Antibody Fv substitutions against a bacterial cytoplasmic protein

The target, a bacterial cytoplasmic protein (possibly one domain of it): MDHSTPSRKELIELAHYRMPFGKYKGRLLYELPLPYLVWFRGKGFPPGKLGRNLQIVFGMKENGLEGMLARIRKEFPRQNP

The starting Fv, numbered sequentially along each chain: VH: QVQLLESGAVLARPGTSVKISCKASGFTIKNYMMHWVKQRPGQGLEWIGGNHTFFGITMYDPKFQGRVTITADTSTSTVFMELSSLRSEDTAVYYCARIQATSRAYWGQGTLVTVSS VL: DIQMTQSPSSLSASVGDRVTITCKASQDIYKELSWYQQKPEKAPKSLIYYADKLADGVPSRFSGSGSGTDYTLTISSLQPEDFATYYCLQTKKLPWTFGGGTKVEIK

Structure prediction before any mutation:
């Protein structure tokens, strides 16, 4: 599991990252409901990039910081979806 | 055995600065947003701001922006709040806290700052 | 900013009474609300987090409920040690905002 602080480039990519499957397929990761993320954490976040991104989003949302990702998405709208 | 231990009471003159500290034990502060909360005598609680070292983020309530600086030193497990250009309305108890939406909160004992001419 | 309206501002109740305190948010906070108890000259104490989760060591007579904009703290049978001021806090959106507080006096 990657515990490193996300870079600026990684945060820009995360701001555009969409859920690839499940109940919320297609939804921006930072827009996932916190109860869903709590459930997912209890189940275990998946390995790889999706799991790392979910972990970062979870940490941001439980501290009220997901608004930063929304701001980044507005500021960098041409980032790959 | 999470504990937050704040520095002692401060008596300060208007126009000066104060820096107070909050030493954490029982957890790694890098992984949590650490907050400061103001309470004027006989009044309610007011969020000042917080710092999350892992994300490299410090956030402030706009009404404190420009006068408050929140920093952290992970090597000493200590969070700081510096408040400048002190006024009489800054007389208050200042709490540090570890607060998250999905877990219980922990509070320091409070630091009384008295601003008097 | 999200405004938190807490009511009542004060109340008097007898030991054994059921006490209900409410907080209303100016917008949906998706259960990101916590409740704190504060006694005179003491730090706030965590009671409830995530709207309805009881913090370890808090007596089961305390409970939280609610969703959307409307949240409630209930003390099912008031005890003498519950004389205190109670605050809610929304943690959905910065700046974080507390309710104005409810002073509970035991008669």
């Amino acid at each position: 599991m990657d515990h490193s602080t996300p870079s600026r480039k990684e945060l820009i990519e995360l701001a555009h990252y969409r859920m690839p499957f499940g109940k919320y397929k297609g939804r921006l990761l930072y827009e996932l409901p916190l109860p869903y993320l709590v459930w997912f954490r209890g189940k275990g976040f998946p390995p790889g990039k999706l799991g790392r991104n979910l972990q970062i989003v979870f940490g941001m949302k439980e501290n009220g910081l997901e608004g930063m990702l929304a701001r980044i998405r507005k500021e960098f709208p041409r980032q790959n979806p | 055995q999470v504990q937050l231990l704040e520095s002692g009471a401060v008596l300060a003159r208007p126009g000066t600065s104060v820096k107070i500290s909050c030493k954490a034990s029982g957890f790694t502060i890098k992984n949590y947003m650490m907050h400061w909360v103001k309470q004027r005598p006989g009044q309610g609680l007011e969020w000042i701001g917080g710092n999350h070292t892992f994300f490299g983020i410090t956030m402030y309530d706009p009404k404190f922006q420009g006068r408050v600086t929140i920093t952290a030193d992970t090597s000493t497990s200590t969070v700081f709040m510096e408040l400048s250009s002190l006024r009489s309305e800054d007389t208050a108890v200042y709490y540090c806290a570890r607060i998250q939406a999905t877990s219980r909160a922990y509070w320091g004992q409070g630091t009384l700052v008295t601003v008097s001419s | 900013d999200i405004q938190m309206t807490q009511s009542p501002s004060s109340l008097s109740a007898s030991v054994g009474d059921r006490v209900t305190i409410t907080c209303k948010a100016s917008q949906d906070i998706y259960k990101e609300l916590s409740w704190y108890q504060q006694k005179p000259e003491k730090a706030p104490k965590s009671l409830i987090y995530y709207a309805d989760k009881l913090a370890d060591g808090v007596p089961s007579r305390f409970s939280g409920s609610g969703s959307g904009t409307d949240y409630t703290l209930t003390i099912s049978s008031l005890q003498p040690e519950d004389f205190a001021t109670y605050y809610c806090l929304q943690t959905k959106k910065l700046p974080w905002t507390f309710g104005g507080g409810t002073k509970v006096e035991i008669k």

All structures and outcomes here are computed by structure prediction, and none has been measured.

1. For binding to the target, heavy M33Y + F54M + A101G is predicted to be very harmful. In the starting template, heavy M33 rests against target N63 and L65, while heavy F54 lies along target H3 through P6 and hydrogen-bonds to the T5 backbone. Heavy A101 touches target E62, and their backbones are hydrogen-bonded. The variant cannot be placed reliably on the target, so there are no new contacts to compare and no single substitution to blame.

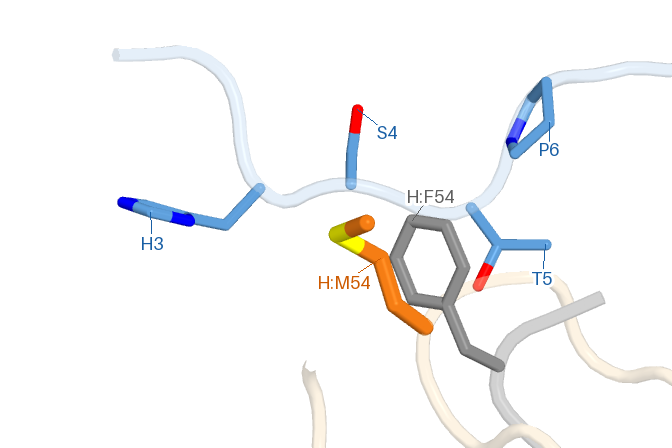
Heavy F54M near target H3, S4, T5 and P6, with the old side chain in gray, the new one in orange and target residues in blue. Each close-up shows one of several predicted models, with close polar atoms joined by dashes; some don't hold up in repeat predictions, and the text doesn't count them.

2. With light Y50W + T91Y, predicted affinity is maintained. The larger ring at light 50 keeps the contacts with target L34 and P35 and reaches V38 too, but light E32 loses touch with L34. Light 91 only grazes target G64 as either threonine or tyrosine. The hydrophobic patch seems to have room for tryptophan, with no net benefit in this pairing, and the template is unchanged.

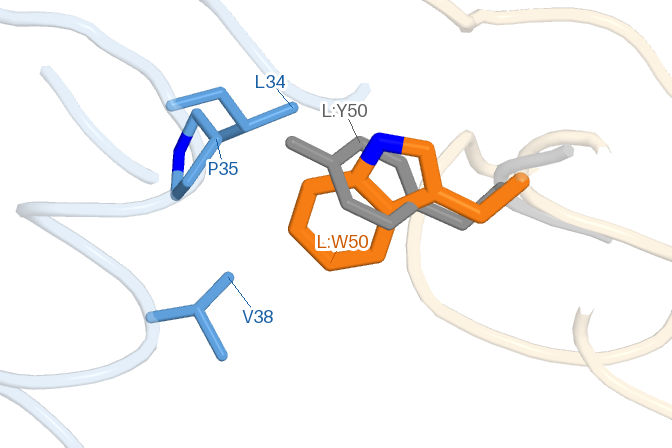
Light Y50W beside target L34, P35 and V38.

3. Heavy F55N + T102I + light Y50W makes the Fv bind much worse in the prediction. Heavy F55, in CDR-H2, sits against target P6, I56, G59 and M60, a largely nonpolar surface that the small, polar asparagine mostly abandons. At heavy 102, in CDR-H3, isoleucine touches target F58 and E62 but gives up threonine's L34 contact and its hydrogen bond to E62. Heavy A101 and light W96 also stop resting against target E62 and N63, respectively. Light Y50W behaves as it did in design 2, so the heavy substitutions are the likelier cause.

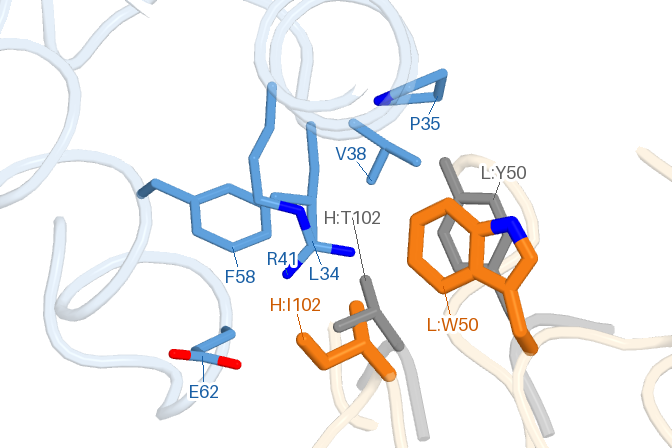
Heavy T102I and light Y50W with target L34, P35, V38, R41, F58 and E62.

4. Heavy F55Y + light E32F comes out at about parity in predicted affinity. Tyrosine at heavy 55 stays against target P6, I56 and M60, trades G59 for L65 and adds a hydrogen bond to the I56 backbone. Phenylalanine at light 32 keeps the contact with target L34 and removes a negative charge from beside target E66. Elsewhere, heavy H52 picks up target N63 and heavy F54 loses target H3. Both aromatic replacements appear tolerable, but neither is carried forward.

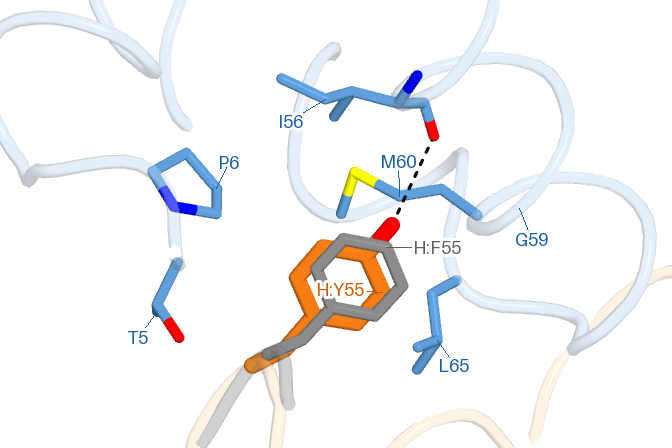
Heavy F55Y among target T5, P6, I56, G59, M60 and L65.

5. The heavy F54Q + A101Y + light K92N combination severely compromises predicted affinity. It removes the ring lying along the target's N-terminal loop, puts a bulky residue where heavy A101 meets the backbone of target E62, and takes away the salt bridge from light K92 to target E66. Any of these could matter, but the model finds no dependable binding arrangement to show which.

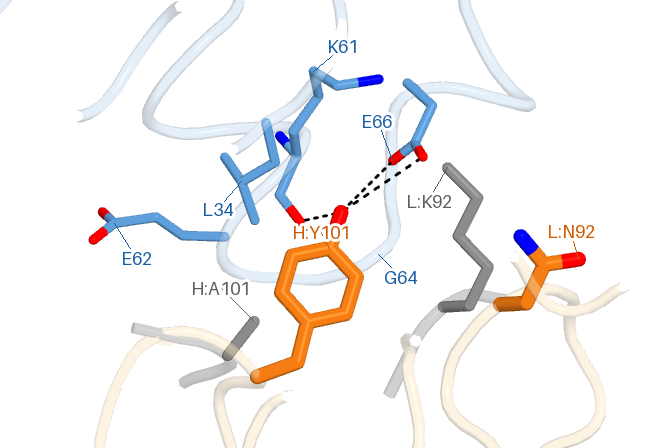
Heavy A101Y and light K92N with target L34, K61, E62, G64 and E66.

6. Once heavy T102D + light K92N is made, the modelled interaction is undermined. Aspartate at heavy 102 still touches target L34, but it replaces a hydrogen bond to target E62 with a like charge next to it. Asparagine at light 92 ends the unfavorable approach to target K61, yet also forfeits the E66 salt bridge and merely brushes G64. Both substitutions make the Fv less complementary to these two glutamates, which plausibly explains the loss.

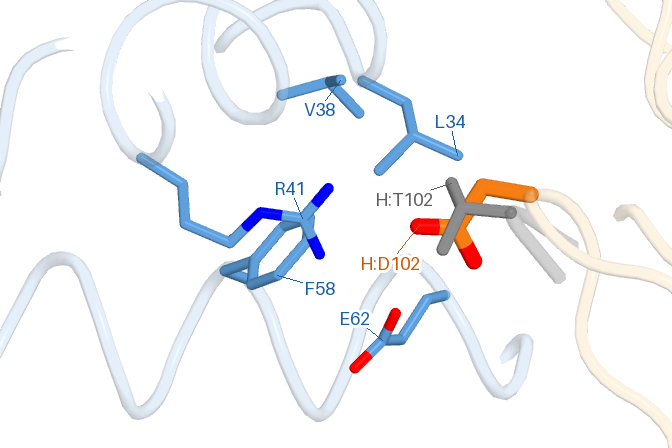
Heavy T102D near target L34, V38, R41, F58 and E62.

7. Heavy I57F + light E32Y is predicted to be beneficial for binding, and it becomes the template. Phenylalanine at heavy 57 covers the same target residues as isoleucine, L65 and M68. Tyrosine at light 32 keeps target L34 without placing a negative charge near E66. Nearby contacts shuffle, with heavy H52 gaining target N63 and heavy F55 exchanging target G59 for L65. Relief of repulsion is a tempting explanation, but light E32F offered that in design 4 without a net gain, so the credit stays with the pair.

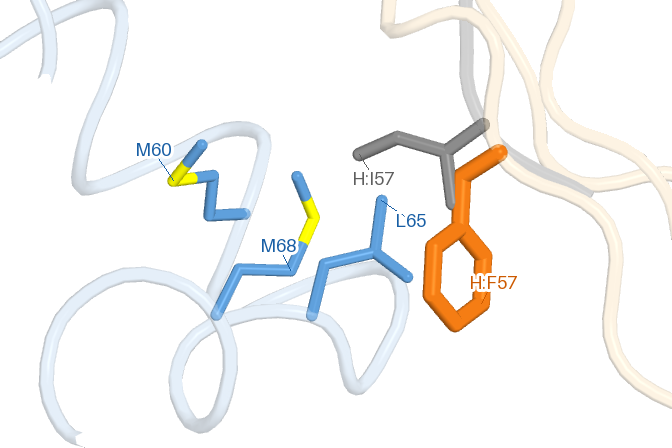
Heavy I57F next to target M60, L65 and M68.

8. With heavy T102G + light Y32R + L94A, predicted affinity worsens sharply. In this template, heavy T102 touches target L34 and V38 and hydrogen-bonds to E62, whereas glycine hardly reaches the surface. Arginine at light 32 leaves target L34 for a salt bridge with E66, close to the positive target K61, while light K92 loses its own bridge to E66. Alanine at light 94 no longer holds against target G64. The likely problem is that packing is stripped away in exchange for a salt bridge that has only changed hands.

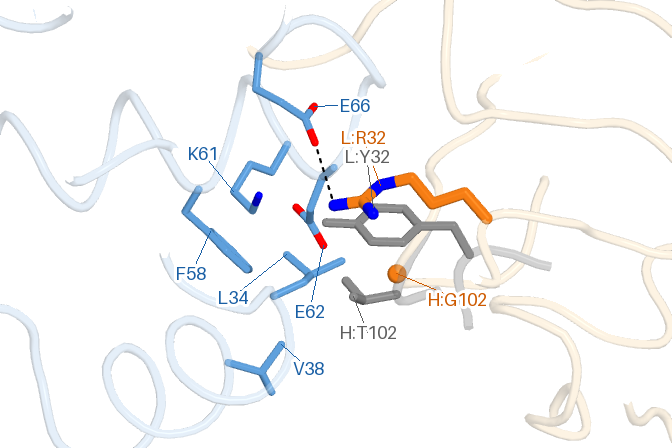
Light Y32R and heavy T102G with target L34, V38, F58, K61, E62 and E66.

9. Heavy Y32W + F55I makes the Fv bind worse, according to the model. Heavy Y32 only skims target N63, and tryptophan there has no lasting contact. The clearer change is at heavy 55, where phenylalanine lies against target M1, I56, M60 and L65 but isoleucine only brushes the area. Heavy H52 also comes away from target N63 and L65. Taken with designs 3 and 4, this suggests that heavy 55 needs the reach and flat face of a ring, and that hydrophobicity alone is not enough.

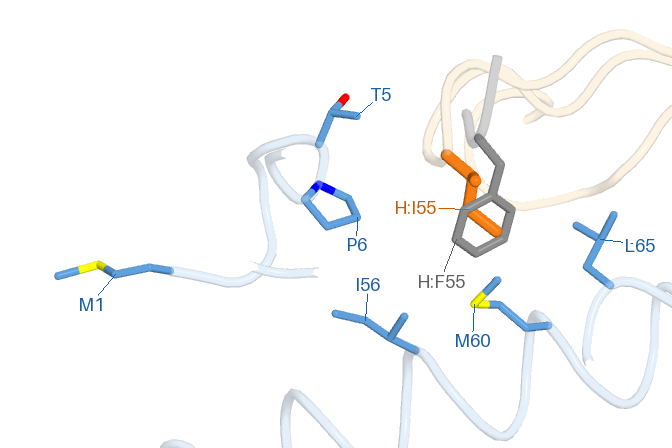
Heavy F55I among target M1, T5, P6, I56, M60 and L65.

10. Heavy I99L + light L94Q gives roughly equal predicted affinity. Heavy 99 is marginal to the interface with either side chain. Glutamine at light 94 keeps target G64, adds L65 and brings hydrogen bonds to the backbone of N63 and G64. Meanwhile, heavy M33 loses a backbone hydrogen bond to target N63, and heavy H52 and F55 lose target L65. The gains and losses may simply cancel, and the template stays.

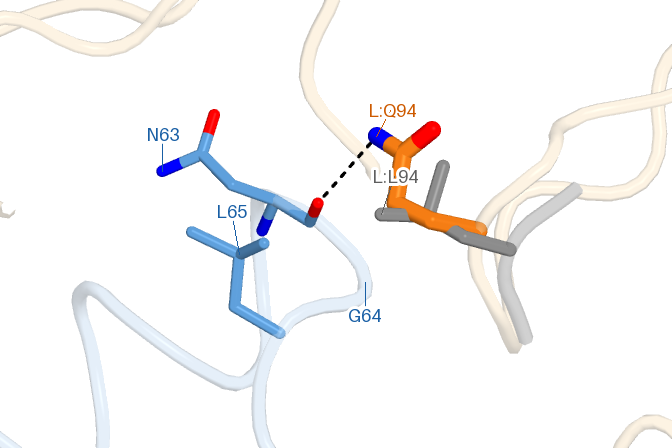
Light L94Q beside target N63, G64 and L65.

11. The heavy H52Y + Q100K + light W96F combination boosts predicted affinity and is adopted as the template. Heavy Q100 is already against target E62, and lysine turns that contact into a salt bridge, though it also comes near the positive target R41. Tyrosine at heavy 52 keeps target N63 and L65, while the smaller ring at light 96 shifts from target N63 to G64. Heavy T102 gains target F58 but loses its backbone hydrogen bond to E62. The new charge pair is the most obvious candidate for the gain, although it is never tested alone.

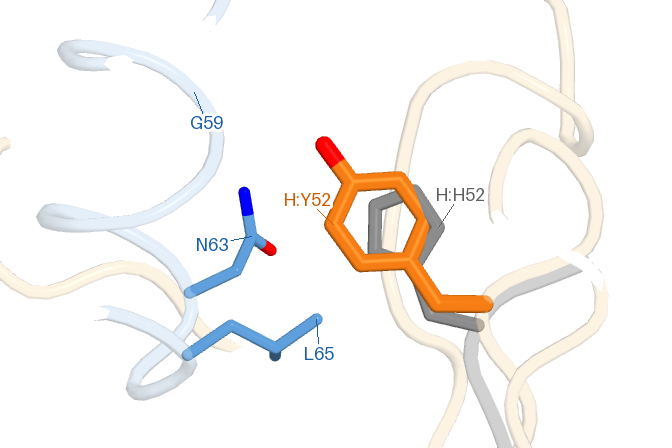
Heavy H52Y with target G59, N63 and L65.

12. Once heavy A101N + light Y32R is made, the predicted interaction is weakened. Asparagine at heavy 101 keeps alanine's contacts and adds hydrogen bonds to the backbone of target K61 and E62. Arginine at light 32 retains target L34 this time and bridges to E66, again near K61. Heavy M33 loses its backbone hydrogen bond to target N63, and light L94 slips off target G64. The contacts do not readily explain the loss, though the like charge and the cost of pulling polar groups out of water may contribute.

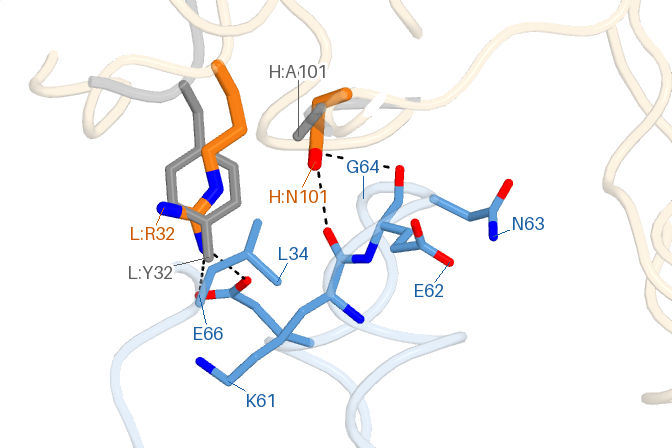
Heavy A101N and light Y32R with target L34, K61, E62, N63, G64 and E66.

13. For predicted binding, heavy Y32H + Y52N + F54M is essentially inconsequential. Heavy 32 remains at the fringe of target N63, and asparagine at heavy 52 keeps target L65 but drops N63. Methionine at heavy 54 holds target T5 and P6 while losing S4 and the T5 backbone hydrogen bond. Heavy F55 trades target I56 for L11 and M68. Since F54M is tolerated here, heavy M33Y and A101G look like the stronger suspects in design 1, although that template was different. None of the three is kept.

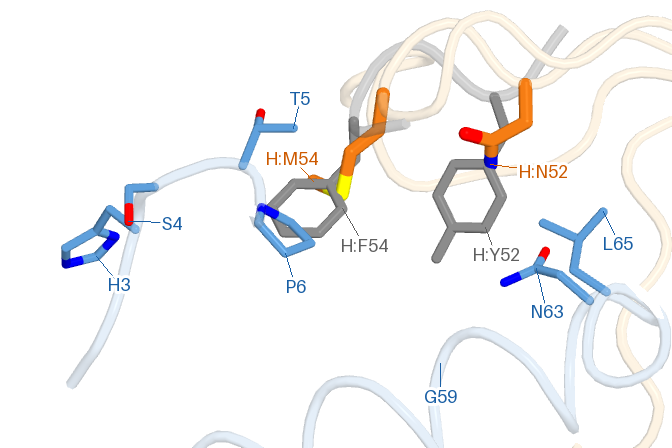
Heavy F54M and Y52N with target H3, S4, T5, P6, G59, N63 and L65.

14. With heavy N31D + F57I + T102W, predicted affinity improves, making this the new template. Tryptophan at heavy 102 spreads across target L34, P35, V38 and E62, giving up threonine's F58 contact and hydrogen-bonding to E62 through the backbone. A broad ring suits this nonpolar patch and is the likeliest contributor, though it is not isolated. Heavy 31 has no stable target contact before or after. Heavy 57 returns to isoleucine and still covers target L65 and M68, so a ring seems unnecessary there. Light L94 also gains a backbone hydrogen bond with target G64.

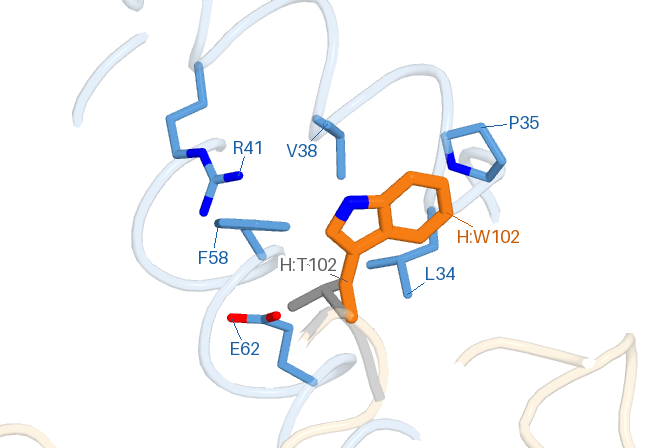
Heavy T102W with target L34, P35, V38, R41, F58 and E62.

15. Heavy A101L + W102E + light L94F is expected to make the Fv bind far worse. Glutamate at heavy 102 keeps target L34, V38 and E62 but loses P35, and it puts a negative charge between nonpolar residues and another glutamate. That echoes the aspartate in design 6 and probably accounts for part of the drop. Leucine at heavy 101 keeps its hold on target E62 and reaches L34, which light Y32 leaves for E66. Phenylalanine at light 94 still touches target G64 and L65, but the backbone hydrogen bond is gone.

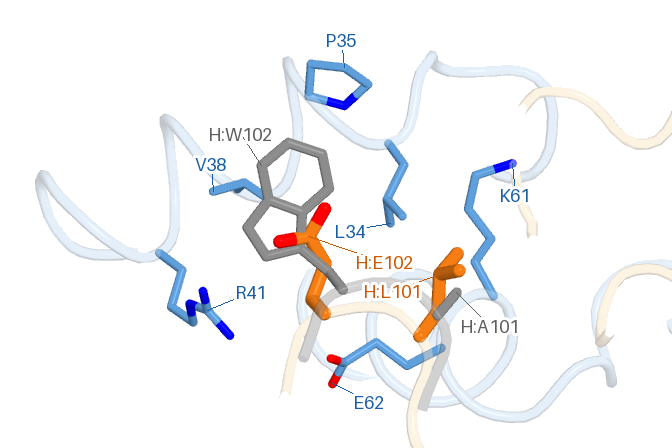
Heavy W102E and A101L with target L34, P35, V38, R41, K61 and E62.

The best overall is design 14, which has a confidently modelled interface and is predicted to bind far better than the starting Fv. It carries heavy N31D + H52Y + Q100K + T102W and light E32Y + W96F.

Its sequence: VH: QVQLLESGAVLARPGTSVKISCKASGFTIKDYMMHWVKQRPGQGLEWIGGNYTFFGITMYDPKFQGRVTITADTSTSTVFMELSSLRSEDTAVYYCARIKAWSRAYWGQGTLVTVSS VL: DIQMTQSPSSLSASVGDRVTITCKASQDIYKYLSWYQQKPEKAPKSLIYYADKLADGVPSRFSGSGSGTDYTLTISSLQPEDFATYYCLQTKKLPFTFGGGTKVEIK

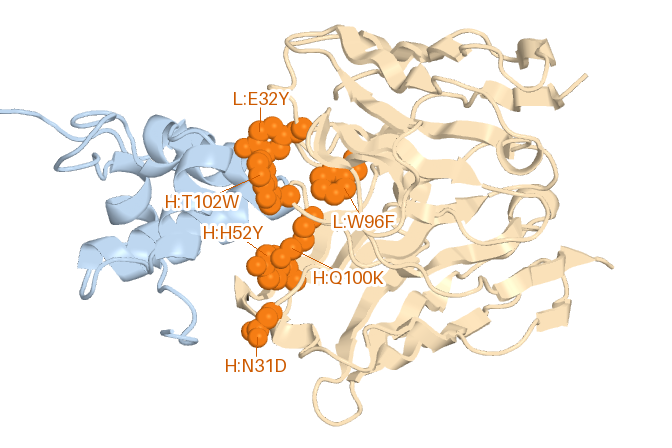
The whole final complex, with the target in pale blue, the Fv in pale orange and the side chains that differ from the start as orange spheres.

The predictions favor aromatic cover on two nonpolar areas of the target, bearing in mind that every design changes several residues at once. Target L34, P35 and V38 are best served by tryptophan at heavy 102, flanked by tyrosines at light 32 and 50. Target P6, I56 and M60 suit phenylalanine or tyrosine at heavy 55. Alongside, heavy 54 follows the N-terminal loop with phenylalanine or methionine, and heavy 57 covers target L65 and M68 with isoleucine or phenylalanine.

Between these areas, the predictions favor lysines at heavy 100 and light 92, paired with target E62 and E66. Alanine is the safest choice at heavy 101, against the E62 backbone, since every design replacing it fares worse. Heavy M33 and Y52 and light L94 and F96 enclose target N63 through L65, with some latitude at heavy 52 and light 94.

The choices to avoid, on these predictions, are acidic residues, glycine or isoleucine at heavy 102, asparagine or isoleucine at heavy 55, asparagine at light 92 and arginine at light 32. Extra hydrogen bonds or salt bridges are no guarantee of a predicted gain, particularly when existing contacts give way to them.